Researcher: The target is a DUF6966 domain-containing protein from Pseudomonadota, possibly just one domain of it, and the design is an 84-residue minibinder.

Target sequence: MGPKTAELIDVLEELAILLESDGDNHWSRWMRKAKTLLQASDYSGITYLRSAYGGMGSFNDLVLGQSSEGGVFFWKPGYKELNDRLDGLRNKAAQLGAQIQRSQAE

Starting design: DEDELSEEEEEELARRLERLFQRIKDNPAALNVLAELFEDFGVDVSDVDFTNYDDVLKAFKRMSRKDQRKFIRYLEAFLRARRR

Structure prediction before any mutation:
């Protein structure tokens, strides 16, 4: 396992925990599946991860911290910081995934 | 560098704000979200007429460009979540 893959596994774990903390189980399961594949040295995990980043309504469009209780919308306290963390982790995962994919194509 | 790109980006952000405003201007619940977003970004809206886009734009321009980008992204996400 190369150092970029090991780093990506750590980033995916942090990303999954963040997503779960706001109740987004759909994208958390996606990240955990990609992580599990990479832990098993199955680099189809890179293709699977990267498929989250395309199209309308994709992972790239995700904003956390929204709440709608009883039909009343509000932003959860700390939502700006939550989304800053999401942005950082999401971007780092994308960068590492692209780098690993390029190194596999050589 | 940043100042030059700032003017072009600032105009683009203002156009996005106007399009979003047209979608929410007749919805009191959405206008409350808009007001709450301004307050969360540290903008005092006590003097803002939310039926008047020029007042809304002036309030928006009080924010840094970084905060303007986030504000627009969050308002767009709110509208996507409502689907109406």
């Amino acid at each position: 396992m190369g150092p970029k893959t090991a780093e990506l596994i750590d980033v995916l774990e942090e990303l999954a925990i963040l997503l779960e903390s706001d109740g987004d189980n759909h994208w958390s399961r996606w990240m955990r599946k990609a992580k599990t594949l990479l832990q098993a040295s199955d680099y189809s995990g890179i293709t699977y991860l990267r498929s989250a980043y395309g199209g309308m309504g994709s992972f790239n469009d995700l904003v956390l911290g929204q709440s709608s209780e009883g039909g009343v919308f509000f932003w959860k306290p700390g939502y700006k910081e939550l989304n800053d963390r999401l942005d950082g982790l999401r971007n780092k995962a994308a960068q590492l995934g692209a780098q690993i994919q390029r190194s596999q194509a050589e | 560098d940043e100042d030059e790109l700032s003017e072009e980006e600032e105009e683009e952000l203002a156009r996005r704000l106007e399009r979003l405003f047209q979608r929410i201007k007749d919805n009191p619940a959405a206008l409350n979200v808009l007001a709450e977003l301004f307050e969360d970004f540290g903008v005092d809206v006590s003097d803002v007429d939310f039926t008047n886009y020029d007042d809304v734009l002036k309030a928006f321009k009080r924010m840094s460009r970084k905060d303007q980008r986030k504000f627009i992204r969050y308002l767009e996400a709110f509208l996507r979540a409502r689907r109406r």

How does the binder sit?

Modeller: All structures and binding effects here are computed, not measured. The binder docks through helices 2 and 4. On helix 2, V33 and L37 rest against the target's strand residues F73 and W75, D40 hydrogen-bonds to target Y79 and K80, and F41 leans on that lysine. On helix 4, Y74 nestles among target V63, W75, Y79 and N83, A77 meets target V63, and F78 meets target F73. Binder K70 and R73 form salt bridges with target D84 and D87, respectively.

Researcher: What does A77->K do?

Modeller: Predicted binding is reduced. The alanine lies against V63 in a target loop, and with lysine the binder has no reliable placement. A long, charged side chain probably suits that nonpolar spot poorly.

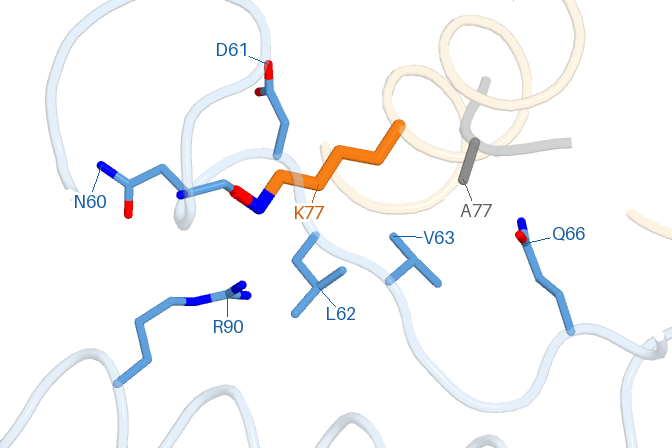
A77->K near target V63 and Q66, with the old side chain gray, the new one orange and target residues blue. Here and below, any dashes link polar atoms that lie close in one sampled model; the description keeps to bonds found in a majority of the models.

Researcher: And Y74->L with A81->L?

Modeller: The pair is predicted to destabilize the complex. Originally Y74 sits centrally and A81 just grazes target Q66, but the mutant's docking is uncertain. Either the lost ring or the added bulk could be responsible.

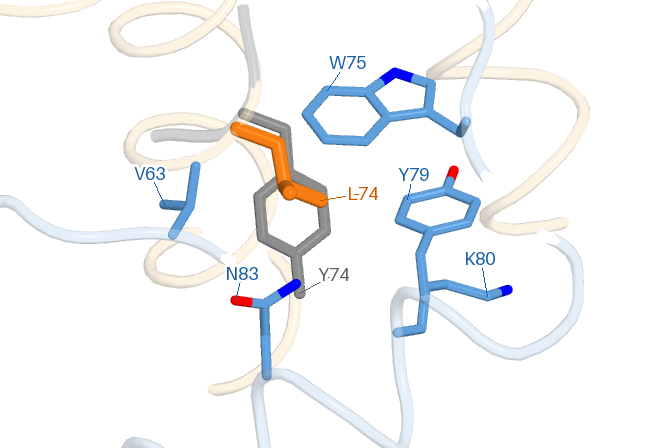
Y74->L with target V63, W75, Y79 and N83.

Researcher: What about L37->M?

Modeller: Predicted binding is improved, making this the running best. Both side chains lie against target W75, so the contacts don't explain the gain. Flexible, unbranched methionine may fit the ring more comfortably.

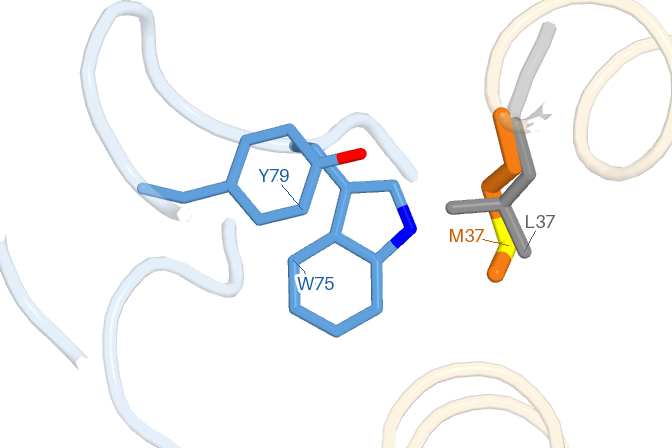
L37->M beside target W75 and Y79.

Researcher: From there, M37->F with F41->Y?

Modeller: That is predicted to be severely damaging. M37 and F41 normally meet target W75 and K80, but this mutant finds no dependable binding mode. A rigid ring at 37 or an extra hydroxyl at 41 might disrupt the fit.

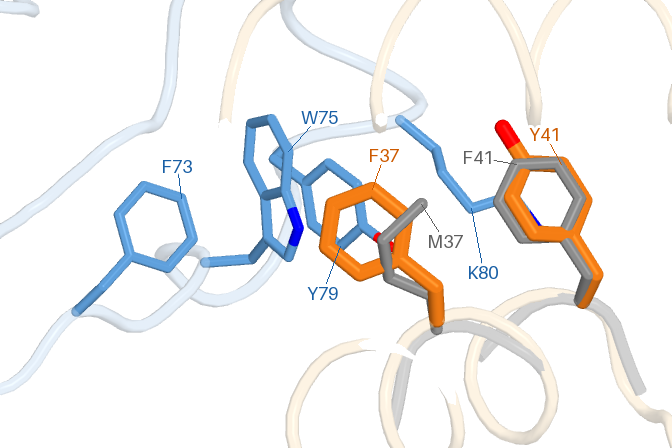
M37->F and F41->Y, laid onto the earlier design's pose, with target W75 and K80.

Researcher: How do F78->A and R82->M fare?

Modeller: They are predicted to stabilize the complex greatly, and both carry forward. A78 touches target W75 as well as F73, while M82 reaches target F73 where arginine had no lasting contact. Binder R73 also gains a hydrogen bond to the target's L62 backbone. Removing the ring may let the helix settle closer while methionine extends the nonpolar surface, though neither mutation can be credited alone.

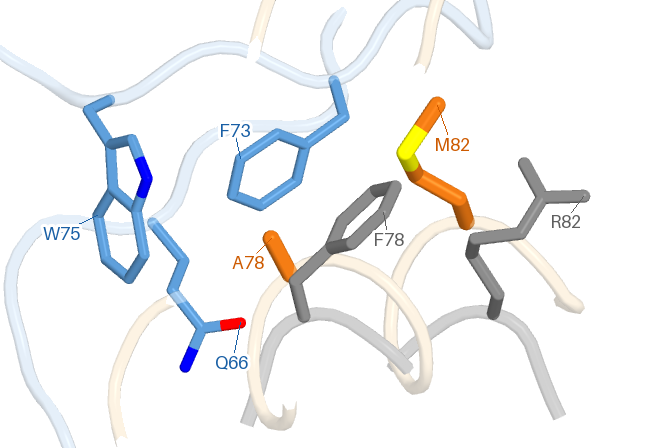
F78->A and R82->M with target Q66, F73 and W75.

Researcher: Then M82->I?

Modeller: Predicted binding is essentially unchanged, so M82 stays. Isoleucine also covers target F73, suggesting that either nonpolar shape serves. Binder R73 loses its bond to target L62 at no evident cost.

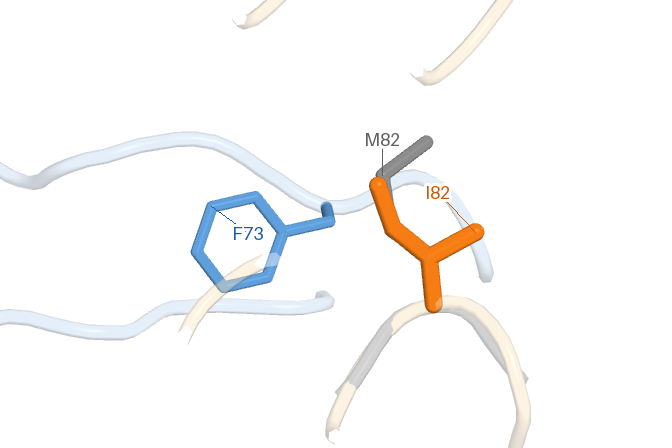
M82->I beside target F73.

Researcher: What happens with R73->K?

Modeller: It is predicted to be tolerated, without gain, and arginine remains. Lysine keeps the target's N60 backbone hydrogen bond and V63 contact, and still lies near the like-charged target R90. It loses the L62 bond and D87 salt bridge, which therefore seem dispensable.

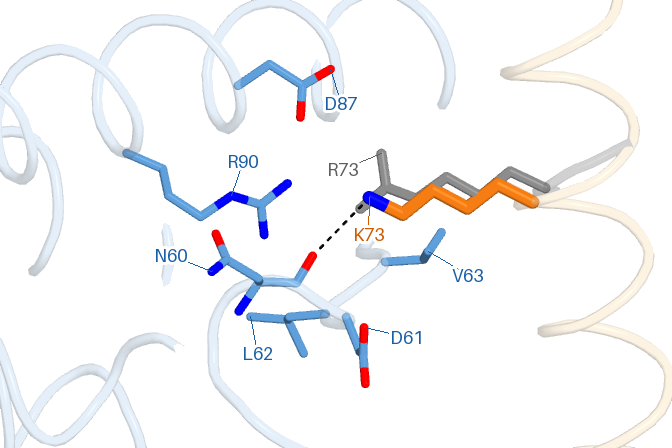
R73->K with target N60, L62, V63, D87 and R90.

Researcher: And R16->E, L20->D and Y74->L together?

Modeller: Predicted binding stays about level, and none is kept. Positions 16 and 20, on helix 1, don't engage the target before or after. Leucine keeps the tyrosine's partners, and binder A77 gains a backbone hydrogen bond to target Q66. The ring thus looks unnecessary, which casts suspicion on A81->L in the earlier pair, although the background differs.

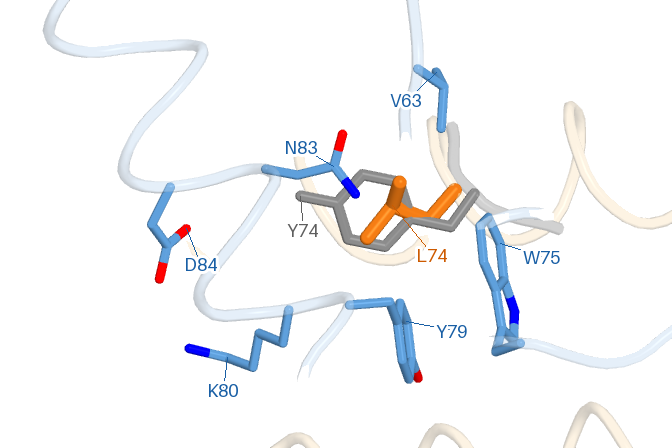
Y74->L among target V63, W75, Y79 and N83.

Researcher: What of E4->T with K66->R?

Modeller: They are predicted to be neutral, leaving the running best as it is. Neither position, in a loop and helix 4 respectively, holds a persistent target contact with either side chain.

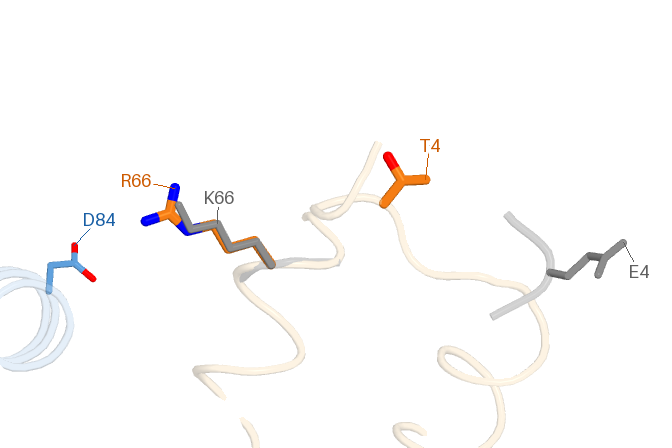
K66->R and E4->T, with target D84 shown.

Researcher: Suppose we combine R65->P, K70->S and Y74->L?

Modeller: Predicted binding is greatly improved, and all three enter the running best. Position 65 stays off the interface. Serine gives up the salt bridge to target D84, while binder D67 gains one to target K80 despite lying near that aspartate. L74 keeps the central contacts, binder A77 bonds to target Q66, and binder R73 releases target L62. Since the earlier leucine mutants showed no gain, proline or serine probably contributes, perhaps by repositioning this end of helix 4.

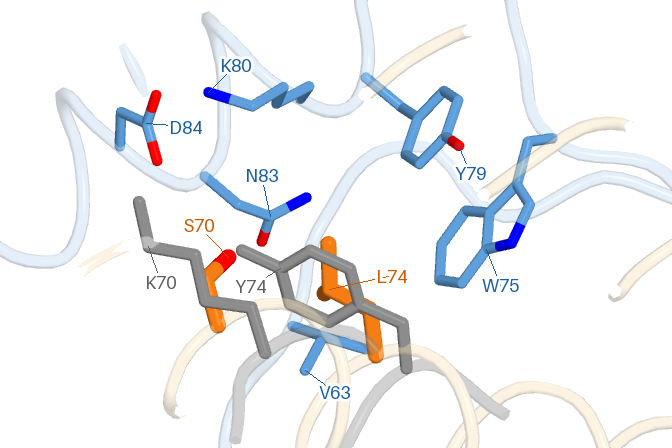
Y74->L and K70->S with target V63, W75, Y79, K80 and D84.

Researcher: What about D67->E, L74->Q and M82->I?

Modeller: The combination is predicted to be damaging. Glutamate only brushes target K80, losing the salt bridge, and glutamine loses target Y79. I82 still meets target F73, and binder S70 gains a hydrogen bond to target D87. With isoleucine tolerated earlier, the longer acid and the polar residue in a largely nonpolar pocket are the likelier causes.

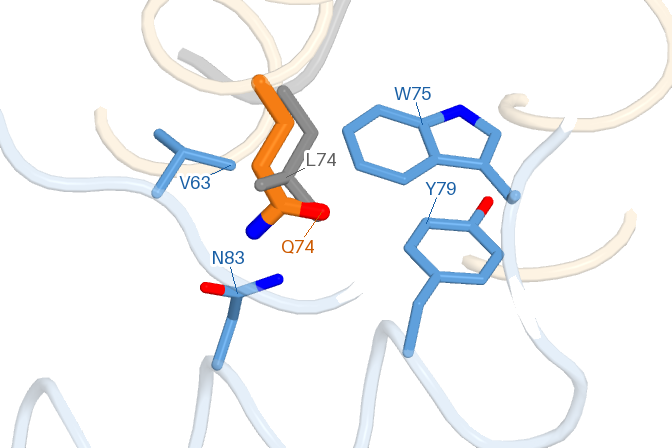
L74->Q with target V63, W75, Y79 and N83.

Researcher: And D67->F alone?

Modeller: Predicted binding is sharply reduced. The ring lies against target K80 but cannot form a salt bridge, and binder R73 slips off target V63. Even with the repulsion from target D84 removed, the mutant fares worse, suggesting that the charge pairing matters.

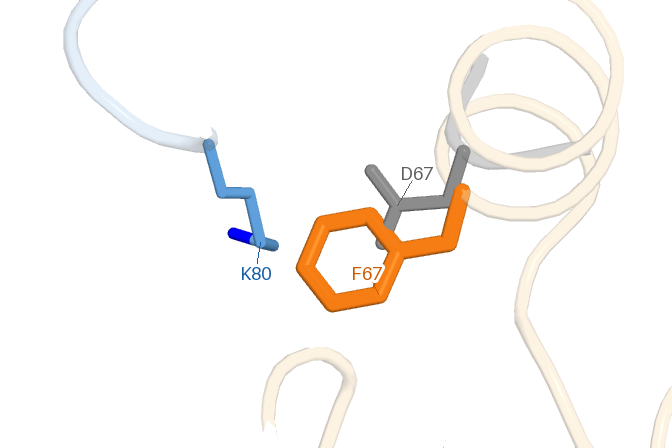
D67->F beside target K80.

Researcher: How about M37->H, D40->E and A77->L?

Modeller: These are predicted to destabilize the complex. Histidine leaves target W75 to hydrogen-bond with Y79. Glutamate trades aspartate's bond to target Y79 for backbone bonds along G78 to K80. Leucine spreads from target V63 onto Q66, F73 and W75, but the backbone bond to Q66 disappears. Binder R73 leaves target V63 and bonds to the D61 backbone. The new contacts apparently don't repay those lost.

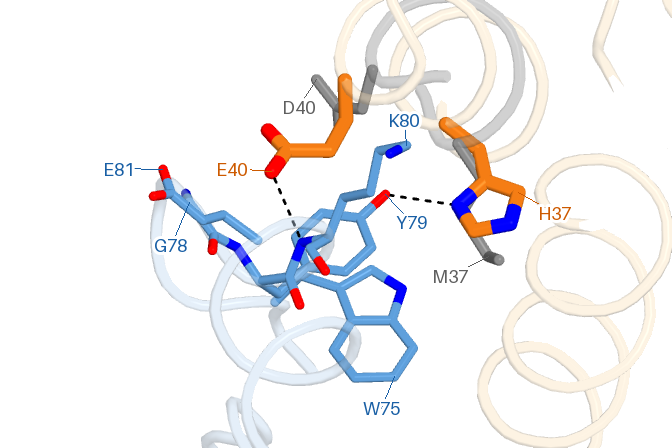
D40->E and M37->H with target W75, G78, Y79 and K80.

Researcher: What do D67->E, A78->I and M82->I do?

Modeller: Predicted binding is heavily reduced. E67 loses target K80 altogether. I78 still touches target F73 and W75, but I82 no longer reaches F73. Extra bulk at 78 may prop the helix away, compounding the lost salt bridge.

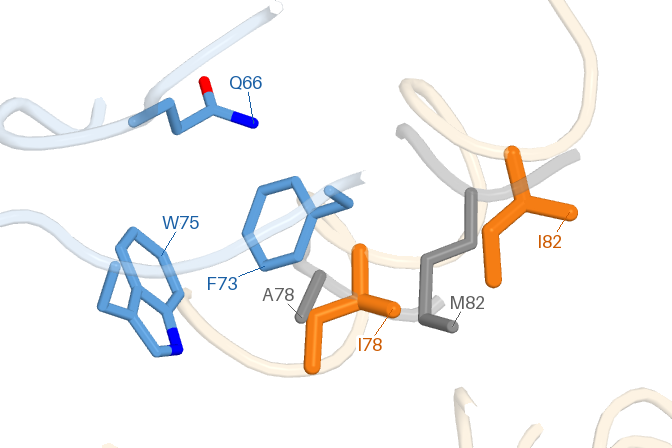
A78->I and M82->I with target Q66, F73 and W75.

Researcher: And K66->L, L74->M and A78->G?

Modeller: Together they are predicted to be damaging. Position 66 loses a faint contact with target D84, and methionine retains leucine's partners. Glycine barely reaches target F73 and W75. Losing alanine's methyl group, and its helix-forming tendency, is a plausible but unisolated cause.

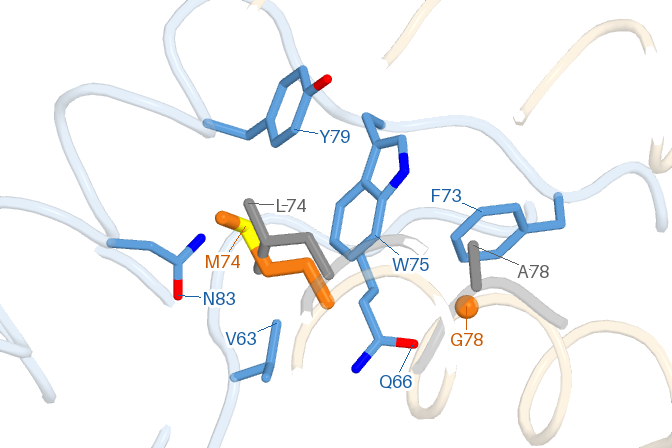
L74->M and A78->G with target V63, F73, W75 and Y79.

Researcher: What about S70->N with L74->S?

Modeller: Predicted binding is reduced. Asparagine hydrogen-bonds to target D84, which serine only skimmed, and binder F41 picks up target Y79. However, S74 keeps only target W75, and binder A77 loses its bond to target Q66. An underfilled pocket probably outweighs the additions.

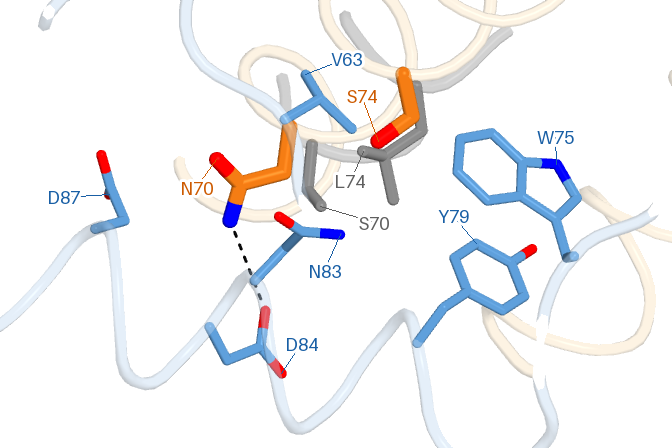
L74->S and S70->N with target V63, W75, Y79 and D84.

Researcher: Does V33->M change anything?

Modeller: It is predicted to be tolerated with no benefit, so valine stays. By now V33 only grazes target F73 and W75, and methionine only grazes W75, suggesting a peripheral position.

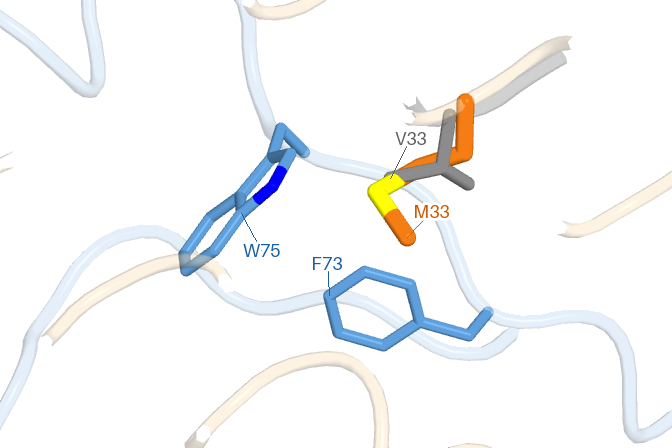
V33->M near target F73 and W75.

Researcher: And V33->F, M37->L and D40->E?

Modeller: They are predicted to destabilize the complex severely. F33 gains firmer contact with target F73, but residue 37 moves from target W75 to Y79, and E40 shifts to the target's Y79 and K80 backbone. Reversing the helpful methionine mutation probably contributes, though the others may too.

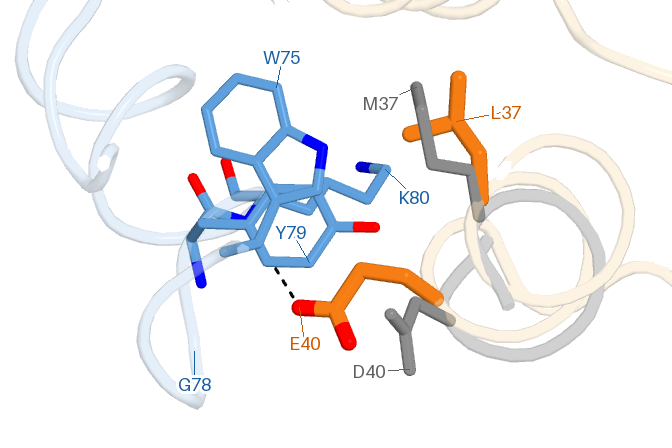
D40->E and M37->L with target W75, G78, Y79 and K80.

Researcher: How do L74->V and A77->E fare?

Modeller: Predicted binding is greatly reduced. The shorter valine loses target V63. Glutamate touches that residue and hydrogen-bonds to target Q66, replacing alanine's backbone bond. A charge beside a nonpolar residue and a less filled pocket could both hurt.

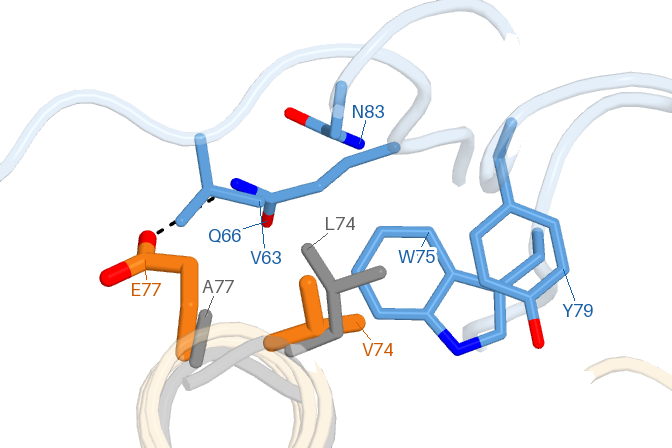
L74->V and A77->E with target V63, Q66, W75 and Y79.

Researcher: Which design is best overall?

Modeller: The one carrying L37->M, R65->P, K70->S, Y74->L, F78->A and R82->M. Its predicted binding is greatly improved over the start, and its interface is modelled with confidence.

Final design: DEDELSEEEEEELARRLERLFQRIKDNPAALNVLAEMFEDFGVDVSDVDFTNYDDVLKAFKRMSPKDQRSFIRLLEAALRAMRR

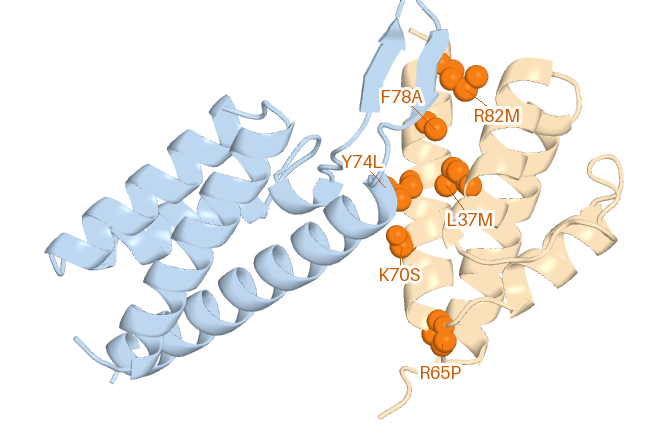
The final complex, with the target pale blue, the binder pale orange and side chains differing from the start as orange spheres.

Researcher: So what does this target want from a binder?

Modeller: The predictions favor a close nonpolar fit over target V63, F73, W75 and Y79. That means methionine at binder position 37, leucine or a similarly filling residue at 74, small alanines at 77, 78 and 81, and methionine or isoleucine at 82.

Around that core, they favor short acids, with binder D67 pairing with target K80 and binder D40 hydrogen-bonding to target Y79. Binder F41 rests against target K80, and arginine or lysine at 73 reaches the target's N60 backbone. Proline at 65 and serine at 70 come as part of a favorable combination.

They disfavor lysine at 77 and phenylalanine at 67. With less certainty, since these mutations come in groups, avoid longer acids at 40 and 67, rings at 37, small or strongly polar residues at 74, glycine at 78, and extra bulk at 77, 78 or 81.